Biochemist: The target is the CRISPR-associated endonuclease Cas2 from Gammaproteobacteria: MTTKPLWLIGYDISCPRRLRRMQRRCAEAGWPLQKSLYLLPLSHEERLTLCDELKALIEPEQDRLLCLPFAVVEGSFHLGPRDPVLLFHDDPRLADYVF

The starting binder is an antibody Fv: VH: EVQLVESGGGLVQPGGSLRLSCAASGFTFSDFYMNWVRQAPGKGLEWVGEIGRKVYDYTTHYAESVKGRFTISRDDSKNSLYLQMNSLKTEDTAVYYCARLGINRFFVNNPDSLKAPWGQGTTVTVSS VL: DIVMTQTPLSLSVTPGQPASISCKSSQSFSNSATLKAINWVLQKPGQSPQRLIYEVSNRDSGVPDRFSGSGSGTDFTLKISRVEAEDVGVYYCMQSLDDPTFGQGTKLEIK

Here is the predicted structure of the unmutated complex.
């Protein structure tokens, strides 16, 4: 049973090469909600390690990176066309994660 | 069982066109970048190009040797990857593989998420 | 493009003896994010390629523990502690940081 909390990681990368590298690393580690927004199951130690890794992929003066706890609470929504991420419709692929 | 099966190879004259297909099964095709890799007779592996997921607007990248002549596309509803090859040259003669080169650690309880399957290959011969 | 250069290009080994394959990259892979892009691929005679090692040192499922990968920076190594007849084939290092590139391949044969 996976008990790791889910985190939101988001970024805004100005350079196409850095964007591609960031996107690839995040796509290997997590579930994309949108082009630059991901869900990742991370323990405390894993989150600190990942933060250091992702910092190495950005230029701090030009790029932005955030990591926030994931929660679906009253008032949450998403709009627009959806691929198979069904956060508000009990997606079975998320059944093993605490969030 | 995770599987990739290429088809559409054959003999074609220089300047001709050919379209390869790759049928995927045993995994959620839409969750992965997909790649074409080729191997000329007696030579090593050469990456041809990649296509991203729907969330990335299916963005593509190509090796310089094929840029402008080859086009990668995918149809996630059919679990299929395609390679359109135009203006073929004799140096394009190779076995063409479709491959999943990346992994997805998000599905830690699904061992298929860490696999990197390659197809069996389809042979393209470009000669007069 | 990141160039991957393998040495040796051919290797003939007595069964039971160790083997080592070197791969040098034209670009440094010195942090854990970039190191995750380093893989090894094996193509056995008459077969399709198959990944052997991912993320520098992780063996794929079904790969015997006599295979090990290591390295950082520009220098990566695949080692086979005791070569067996089934290990014959061509070994490629590859990187997938952005545009994937392969080394030239190292052909492993049995003496």
């Amino acid at each position: 049973m996976t008990t790791k909390p889910l985190w939101l990681i988001g970024y805004d990368i100005s350079c196409p090469r850095r964007l591609r590298r960031m996107q690839r690393r995040c796509a290997e580690a997590g579930w994309p909600l949108q082009k630059s927004l991901y869900l990742l199951p991370l323990s405390h130690e894993e989150r600190l390690t990942l933060c250091d890794e992702l910092k190495a992929l950005i230029e701090p003066e030009q790029d932005r990176l955030l990591c926030l706890p994931f929660a679906v609470v009253e008032g949450s929504f998403h709009l627009g066309p959806r691929d198979p991420v069904l956060l508000f419709h009990d997606d079975p692929r998320l059944a093993d994660y605490v969030f | 069982e995770v599987q990739l099966v290429e088809s559409g190879g054959g003999l074609v004259q220089p300047g001709g066109s050919l379209r390869l297909s790759c049928a995927a099964s045993g995994f959620t095709f839409s969750d992965f970048y997909m790649n074409w890799v080729r191997q000329a007779p007696g030579k090593g592996l050469e990456w041809v190009g990649e296509i991203g997921r729907k969330v990335y607007d299916y963005t593509t990248h190509y090796a310089e040797s094929v840029k402008g002549r080859f086009t990668i596309s995918r149809d996630d509803s059919k679990n299929s990857l395609y390679l359109q090859m135009n203006s073929l040259k004799t140096e394009d003669t190779a076995v063409y593989y479709c491959a999943r080169l990346g992994i997805n650690r998000f599905f830690v309880n699904n061992p298929d998420s860490l696999k990197a399957p390659w197809g069996q290959g389809t042979t393209v011969t470009v000669s007069s | 493009d990141i160039v991957m250069t393998q040495t040796p290009l051919s290797l003939s080994v007595t069964p039971g003896q160790p083997a080592s394959i070197s791969c040098k990259s034209s670009q440094s892979f010195s942090n854990s994010a970039t190191l995750k892009a380093i893989n090894w691929v094996l193509q056995k005679p008459g077969q399709s390629p198959q990944r052997l090692i991912y993320e520098v040192s992780n063996r794929d499922s079904g790969v015997p523990d006599r295979f090990s990968g290591s390295g950082s920076g520009t220098d990566f190594t695949l080692k086979i502690s005791r070569v067996e007849a089934e290990d014959v084939g061509v070994y490629y290092c590859m990187q997938s940081l952005d545009d994937p590139t392969f080394g030239q391949g190292t052909k492993l044969e049995i003496k």

How does it sit?

Structural biologist: Every structure and binding effect discussed here is computed, not measured. Numbering runs sequentially along each chain, without an antibody scheme. Binder residues carry VH or VL, and all others belong to Cas2.

Acidic VH E50, VL D98 and VL D99 face a helical cluster of R17, R20 and R21, with R24 alongside. In CDR-H3, VH F106 and VH F107 cover a largely hydrophobic patch around strand residue W31, while CDR-H2 lies along P32, Q34 and K35.

Biochemist: VH R53 in CDR-H2 rests on P32, and VL L97 in CDR-L3 on R21. Would VH R53Y with VL L97K be predicted to mature affinity?

Structural biologist: No, predicted affinity erodes sharply, and no reliable pose emerges. Lysine may repel R21, but either replacement could be responsible.

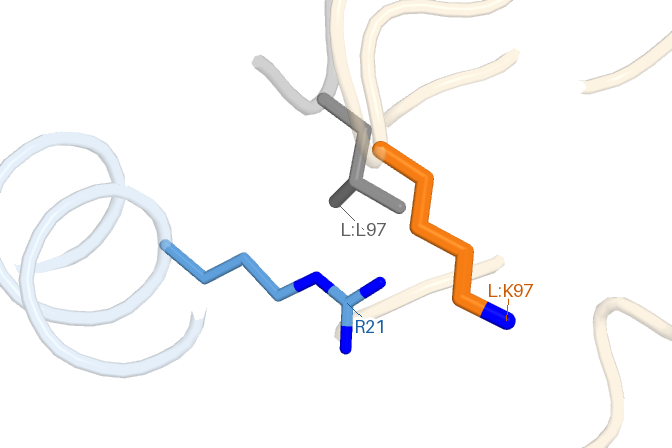
VL L97K beside R21, with the old side chain gray, the new one orange and target residues blue. These views use one predicted model apiece and draw its polar contacts as dashes; the description keeps to bonds found in a majority of the models.

Biochemist: VH F106 contacts G30, W31, L39, P41, L94 and Y97, with a backbone hydrogen bond to Y97. Does VH F106L improve modelled binding?

Structural biologist: No, it is predicted to bind worse. Its placement is uncertain, but leucine probably fills this patch less fully than a broad aromatic ring.

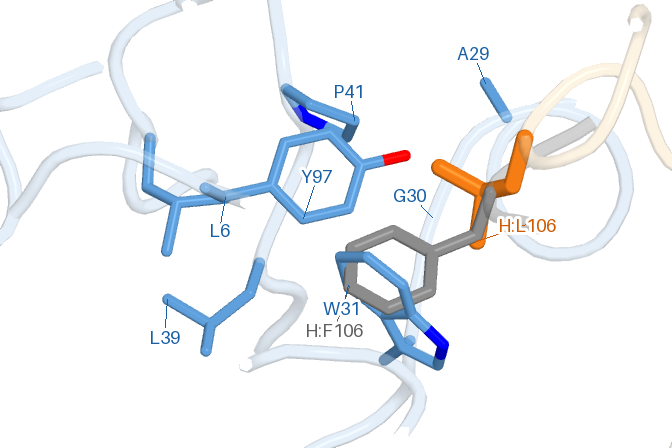
VH F106L among G30, W31, L39, P41 and Y97.

Biochemist: VH E50 in CDR-H2 forms salt bridges with R20 and R24. Is the VH E50A variant predicted to bind worse than the parent, our best design so far?

Structural biologist: Yes, far worse in the prediction, with no dependable pose. Alanine presumably leaves those arginines without an important countercharge.

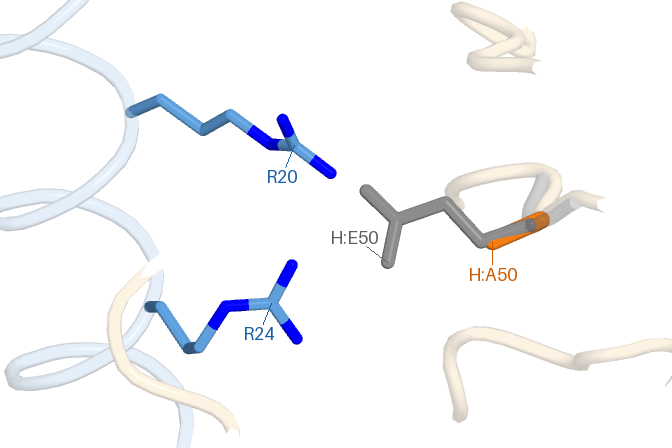
VH E50A overlaid on the parent's pose, with R20 and R24.

Biochemist: VH Y33 in CDR-H1 hydrogen-bonds to Q23, and VL D99 in CDR-L3 pairs with R20. Is computed binding worse or better with VH Y33I and VL D99K?

Structural biologist: Computed binding is much worse, and the new contacts are unclear. Reversing a charge beside R20 is a plausible cause, though losing the tyrosine may contribute.

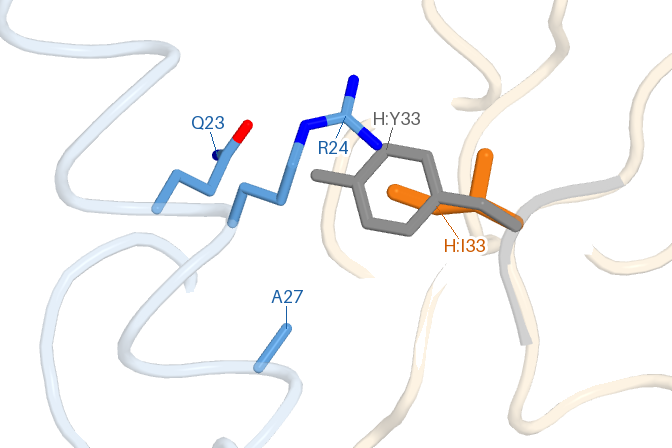
VH Y33I overlaid on the parent's pose, with Q23, R24 and A27.

Biochemist: Would VH F106E, on the W31 patch, with VL L97D, against R21, be expected to mature affinity?

Structural biologist: No, expected affinity falls steeply, and the variant cannot be placed reliably. Aspartate might suit an arginine neighbour, but burying glutamate among hydrophobic residues is probably costly.

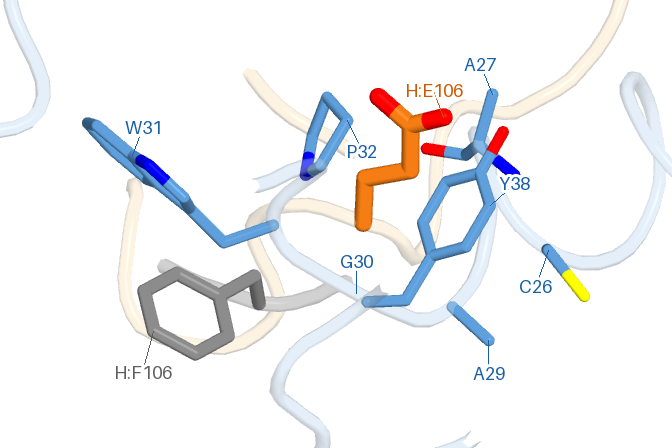
VH F106E overlaid on the parent's pose, near G30, W31, P32 and Y38.

Biochemist: At those same contacts, does VH F106Y with VL L97D improve predicted binding?

Structural biologist: No, predicted binding is far weaker, with the geometry unresolved. The patch may not accommodate a hydroxyl, or VL L97's packing on R21 may matter. Neither replacement appears alone.

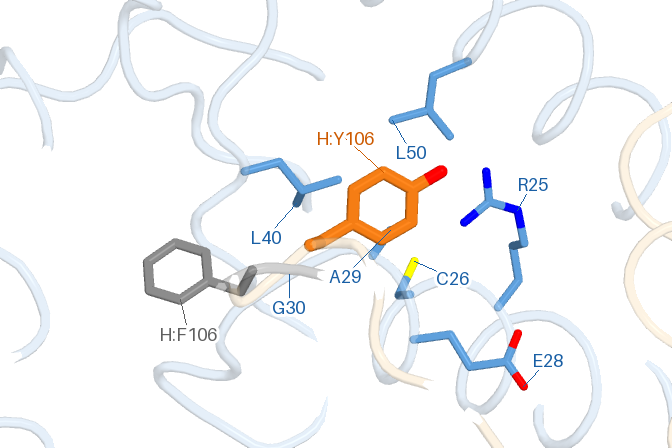
VH F106Y overlaid on the parent's pose, near E28, A29, G30 and L40.

Biochemist: VH D57 in CDR-H2 forms a salt bridge with K35, and VL N31 in CDR-L1 touches A56. Is VH D57W with VL N31V a worse predicted binder than the parent?

Structural biologist: Yes, it is predicted to be worse. With no trustworthy pose, the missing salt bridge is only a suspect. The starting design remains the parent.

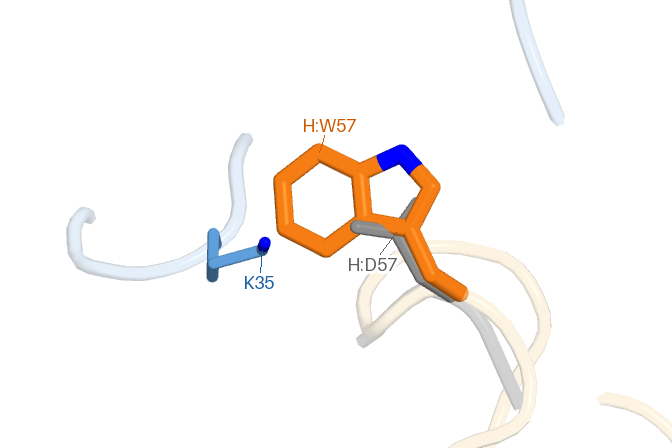
VH D57W overlaid on the parent's pose, beside K35.

Biochemist: VH K54 in CDR-H2 just grazes D83. Is modelled binding worse or better with VH K54E?

Structural biologist: Modelled binding is better, and this becomes the parent. The glutamate lies against loop residue R82. A negative charge probably suits that neighbour, although no salt bridge is evident.

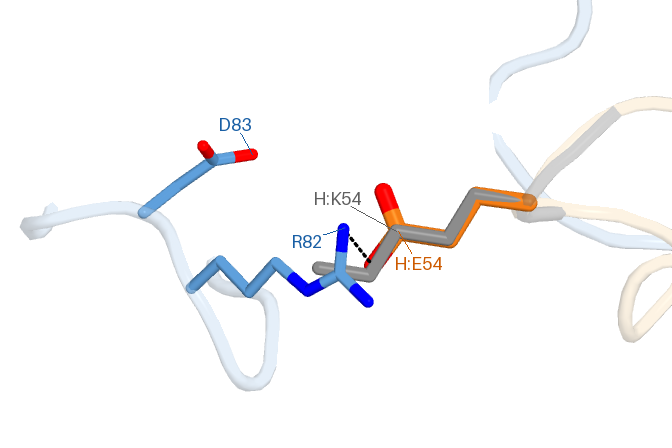
VH K54E with R82 and D83.

Biochemist: VL D98 in CDR-L3 makes salt bridges to R17 and R21. Would VL D98Y be predicted to mature affinity?

Structural biologist: No, it greatly erodes predicted affinity. The pose is uncertain, but neutral tyrosine presumably cannot replace that charge pairing.

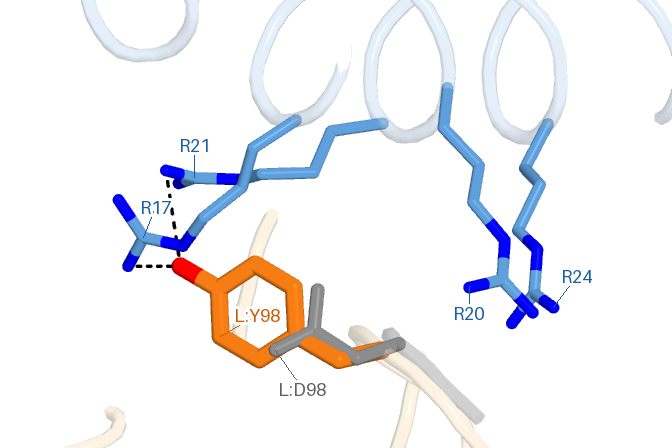
VL D98Y with R17, R20, R21 and R24.

Biochemist: VH Y56 in CDR-H2 contacts Q23 and K35 and hydrogen-bonds to Y38, while VH F106 covers the W31 patch. Does VH Y56K with VH F106H improve computed binding?

Structural biologist: No, computed binding drops heavily, leaving no convincing pose. Lysine may repel K35, and histidine may be too small and polar for the patch. Their effects cannot be separated.

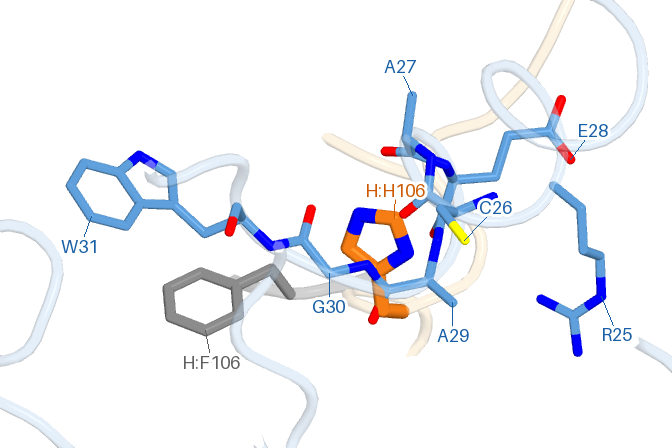
VH F106H overlaid on the parent's pose, near A27, E28, G30 and W31.

Biochemist: VH S113 in CDR-H3 has no consistent target contact. Is the VH S113L variant expected to bind worse than the parent?

Structural biologist: No, the predictions are comparable. Leucine also makes no lasting contact, which probably explains it, although VH I103 loses its packing against E28. The parent stays.

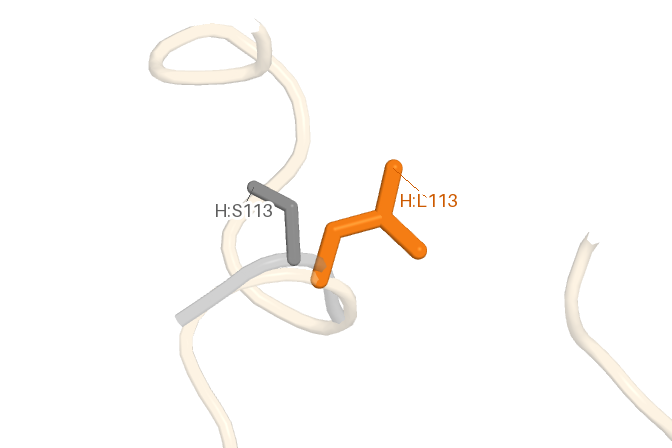
VH S113L, with no target residue close enough to draw.

Biochemist: VH Y33 now only brushes Q23 and A27, and VL P100 in CDR-L3 skims R20 and R24. Is predicted binding worse or better with VH Y33W and VL P100Y?

Structural biologist: Better, by prediction, and both carry forward. VH W33 packs against Q23, while VL Y100 lies on R24 and hydrogen-bonds to it. Elsewhere, VH R53 reaches W31, VL A33 reaches R25, and VH E54 gains a backbone hydrogen bond to R82, while VL Q27 loses its hydrogen bond to R17. The larger rings probably fill loose spots, though neither earns the credit alone.

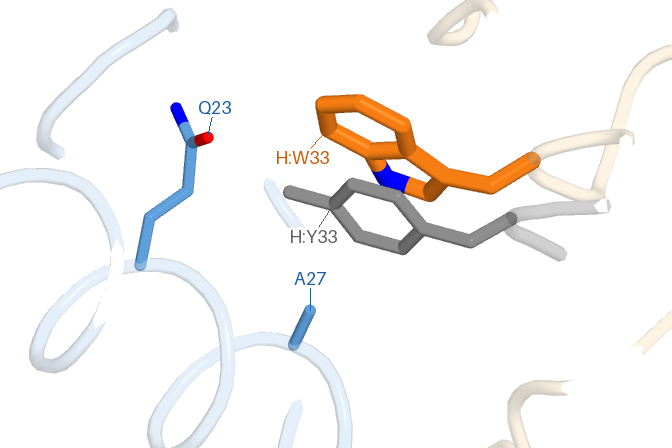
VH Y33W with Q23 and A27.

Biochemist: VH N104 in CDR-H3 lightly touches A27, E28, G30 and W31, and VL S32 in CDR-L1 hydrogen-bonds to E53. Would VH N104D with VL S32T mature modelled affinity?

Structural biologist: No, modelled affinity is much lower, with no settled pose. Aspartate may repel E28, or threonine's extra methyl may crowd E53.

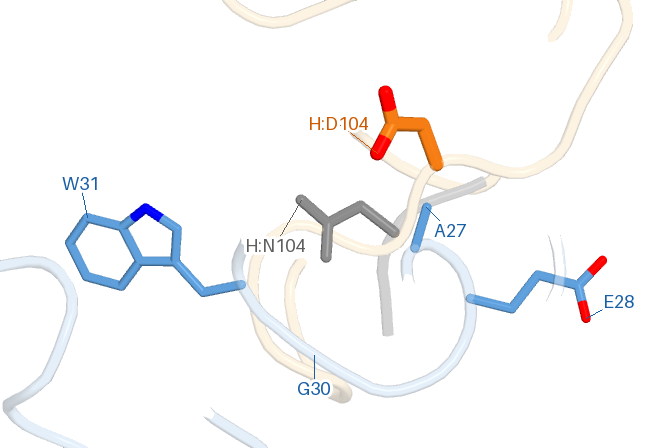
VH N104D with A27, E28, G30 and W31.

Biochemist: Besides pairing with R17 and R21, VL D98 makes backbone hydrogen bonds to R20 and R24. Does VL D98G improve predicted binding?

Structural biologist: No, it is predicted to bind far worse. Glycine keeps only the backbone bond to R24, and the pose shifts. VH E50 loses its salt bridge to R20, and the hydrogen bonds from VH E54 to R82 and VL S32 to E53 disappear. The aspartate seems to anchor the wider interface.

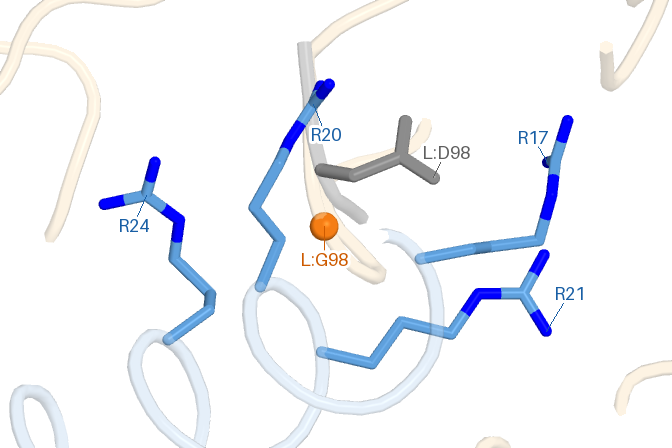
VL D98G with R17, R20, R21 and R24.

Biochemist: In that same arginine cluster, is VL D98I computed to bind worse than the parent?

Structural biologist: Yes, computed binding is far poorer, and the contacts are uncertain. With tyrosine, glycine and isoleucine all faring badly, the missing carboxylate is the likeliest common cause.

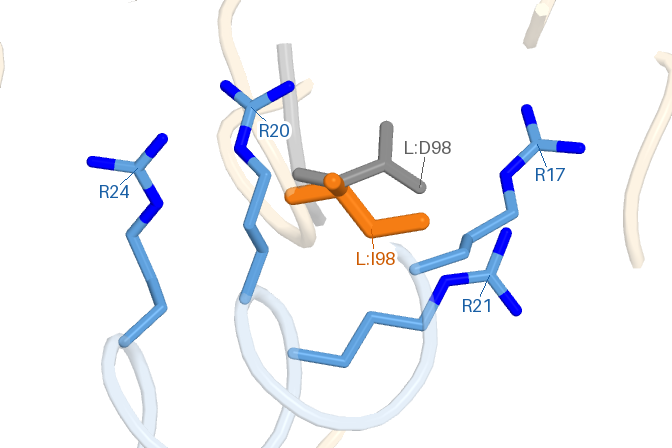
VL D98I overlaid on the parent's pose, with R17, R20, R21 and R24.

Biochemist: VH D31 in CDR-H1 touches W31 and forms a salt bridge with R93, while VH G52 in CDR-H2 has no stable contact. Is predicted binding worse or better with VH D31F and VH G52L?

Structural biologist: Predicted binding is better, and both are kept. VH F31 packs against W31, R93 and L94, VH L52 grazes Q23, and VH W33 gains R24 and A27. In exchange, VH E54 loses its backbone bond to R82, VH F106 leaves L39, and VH F107 leaves R93. Added nonpolar packing may outweigh the lost salt bridge, but each replacement's share is unknown.

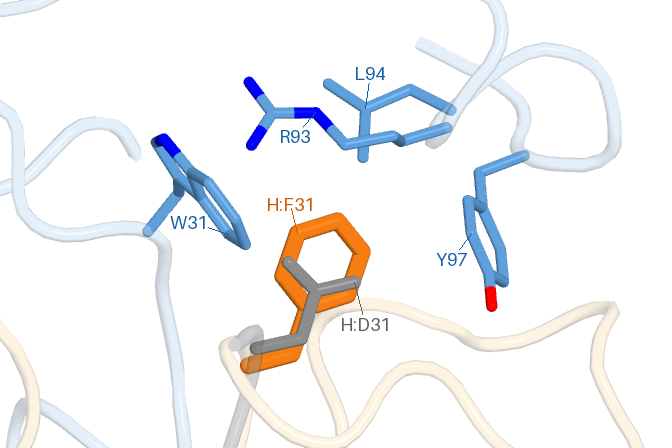
VH D31F with W31, R93, L94 and Y97.

Biochemist: Which design comes out best overall?

Structural biologist: The one carrying VH D31F, VH Y33W, VH G52L, VH K54E and VL P100Y. It is predicted to bind far better than the start, with moderate confidence in its interface.

Its sequence is: VH: EVQLVESGGGLVQPGGSLRLSCAASGFTFSFFWMNWVRQAPGKGLEWVGEILREVYDYTTHYAESVKGRFTISRDDSKNSLYLQMNSLKTEDTAVYYCARLGINRFFVNNPDSLKAPWGQGTTVTVSS VL: DIVMTQTPLSLSVTPGQPASISCKSSQSFSNSATLKAINWVLQKPGQSPQRLIYEVSNRDSGVPDRFSGSGSGTDFTLKISRVEAEDVGVYYCMQSLDDYTFGQGTKLEIK

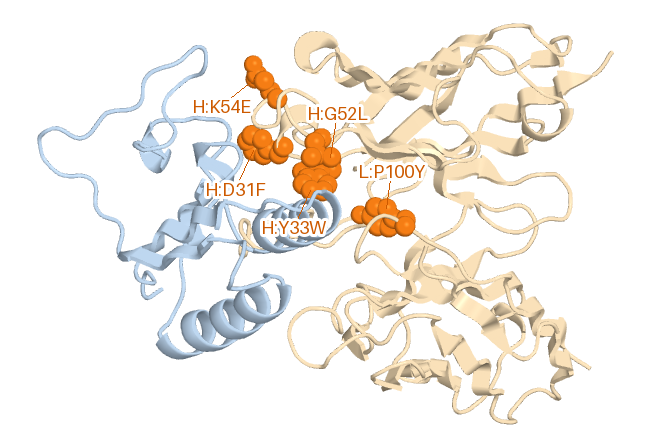
The final complex, with Cas2 pale blue, the binder pale orange and side chains that differ from the start as orange spheres.

Biochemist: What does this target want from a binder?

Structural biologist: The predictions favor carboxylates at VH E50 and VL D98 against the arginine-rich helix, and phenylalanine at VH F106 on the W31 patch. Single replacements support each, as well as glutamate over lysine at VH position 54, near R82.

Paired replacements suggest aromatic rings at VH F31, VH W33 and VL Y100 and, more tentatively, keeping VH Y56, VH D57 and VL L97. The predictions argue against removing the anchoring acids or making VH F106 smaller or more polar. Like charges beside R20, R21, K35 or E28 are probably best avoided too.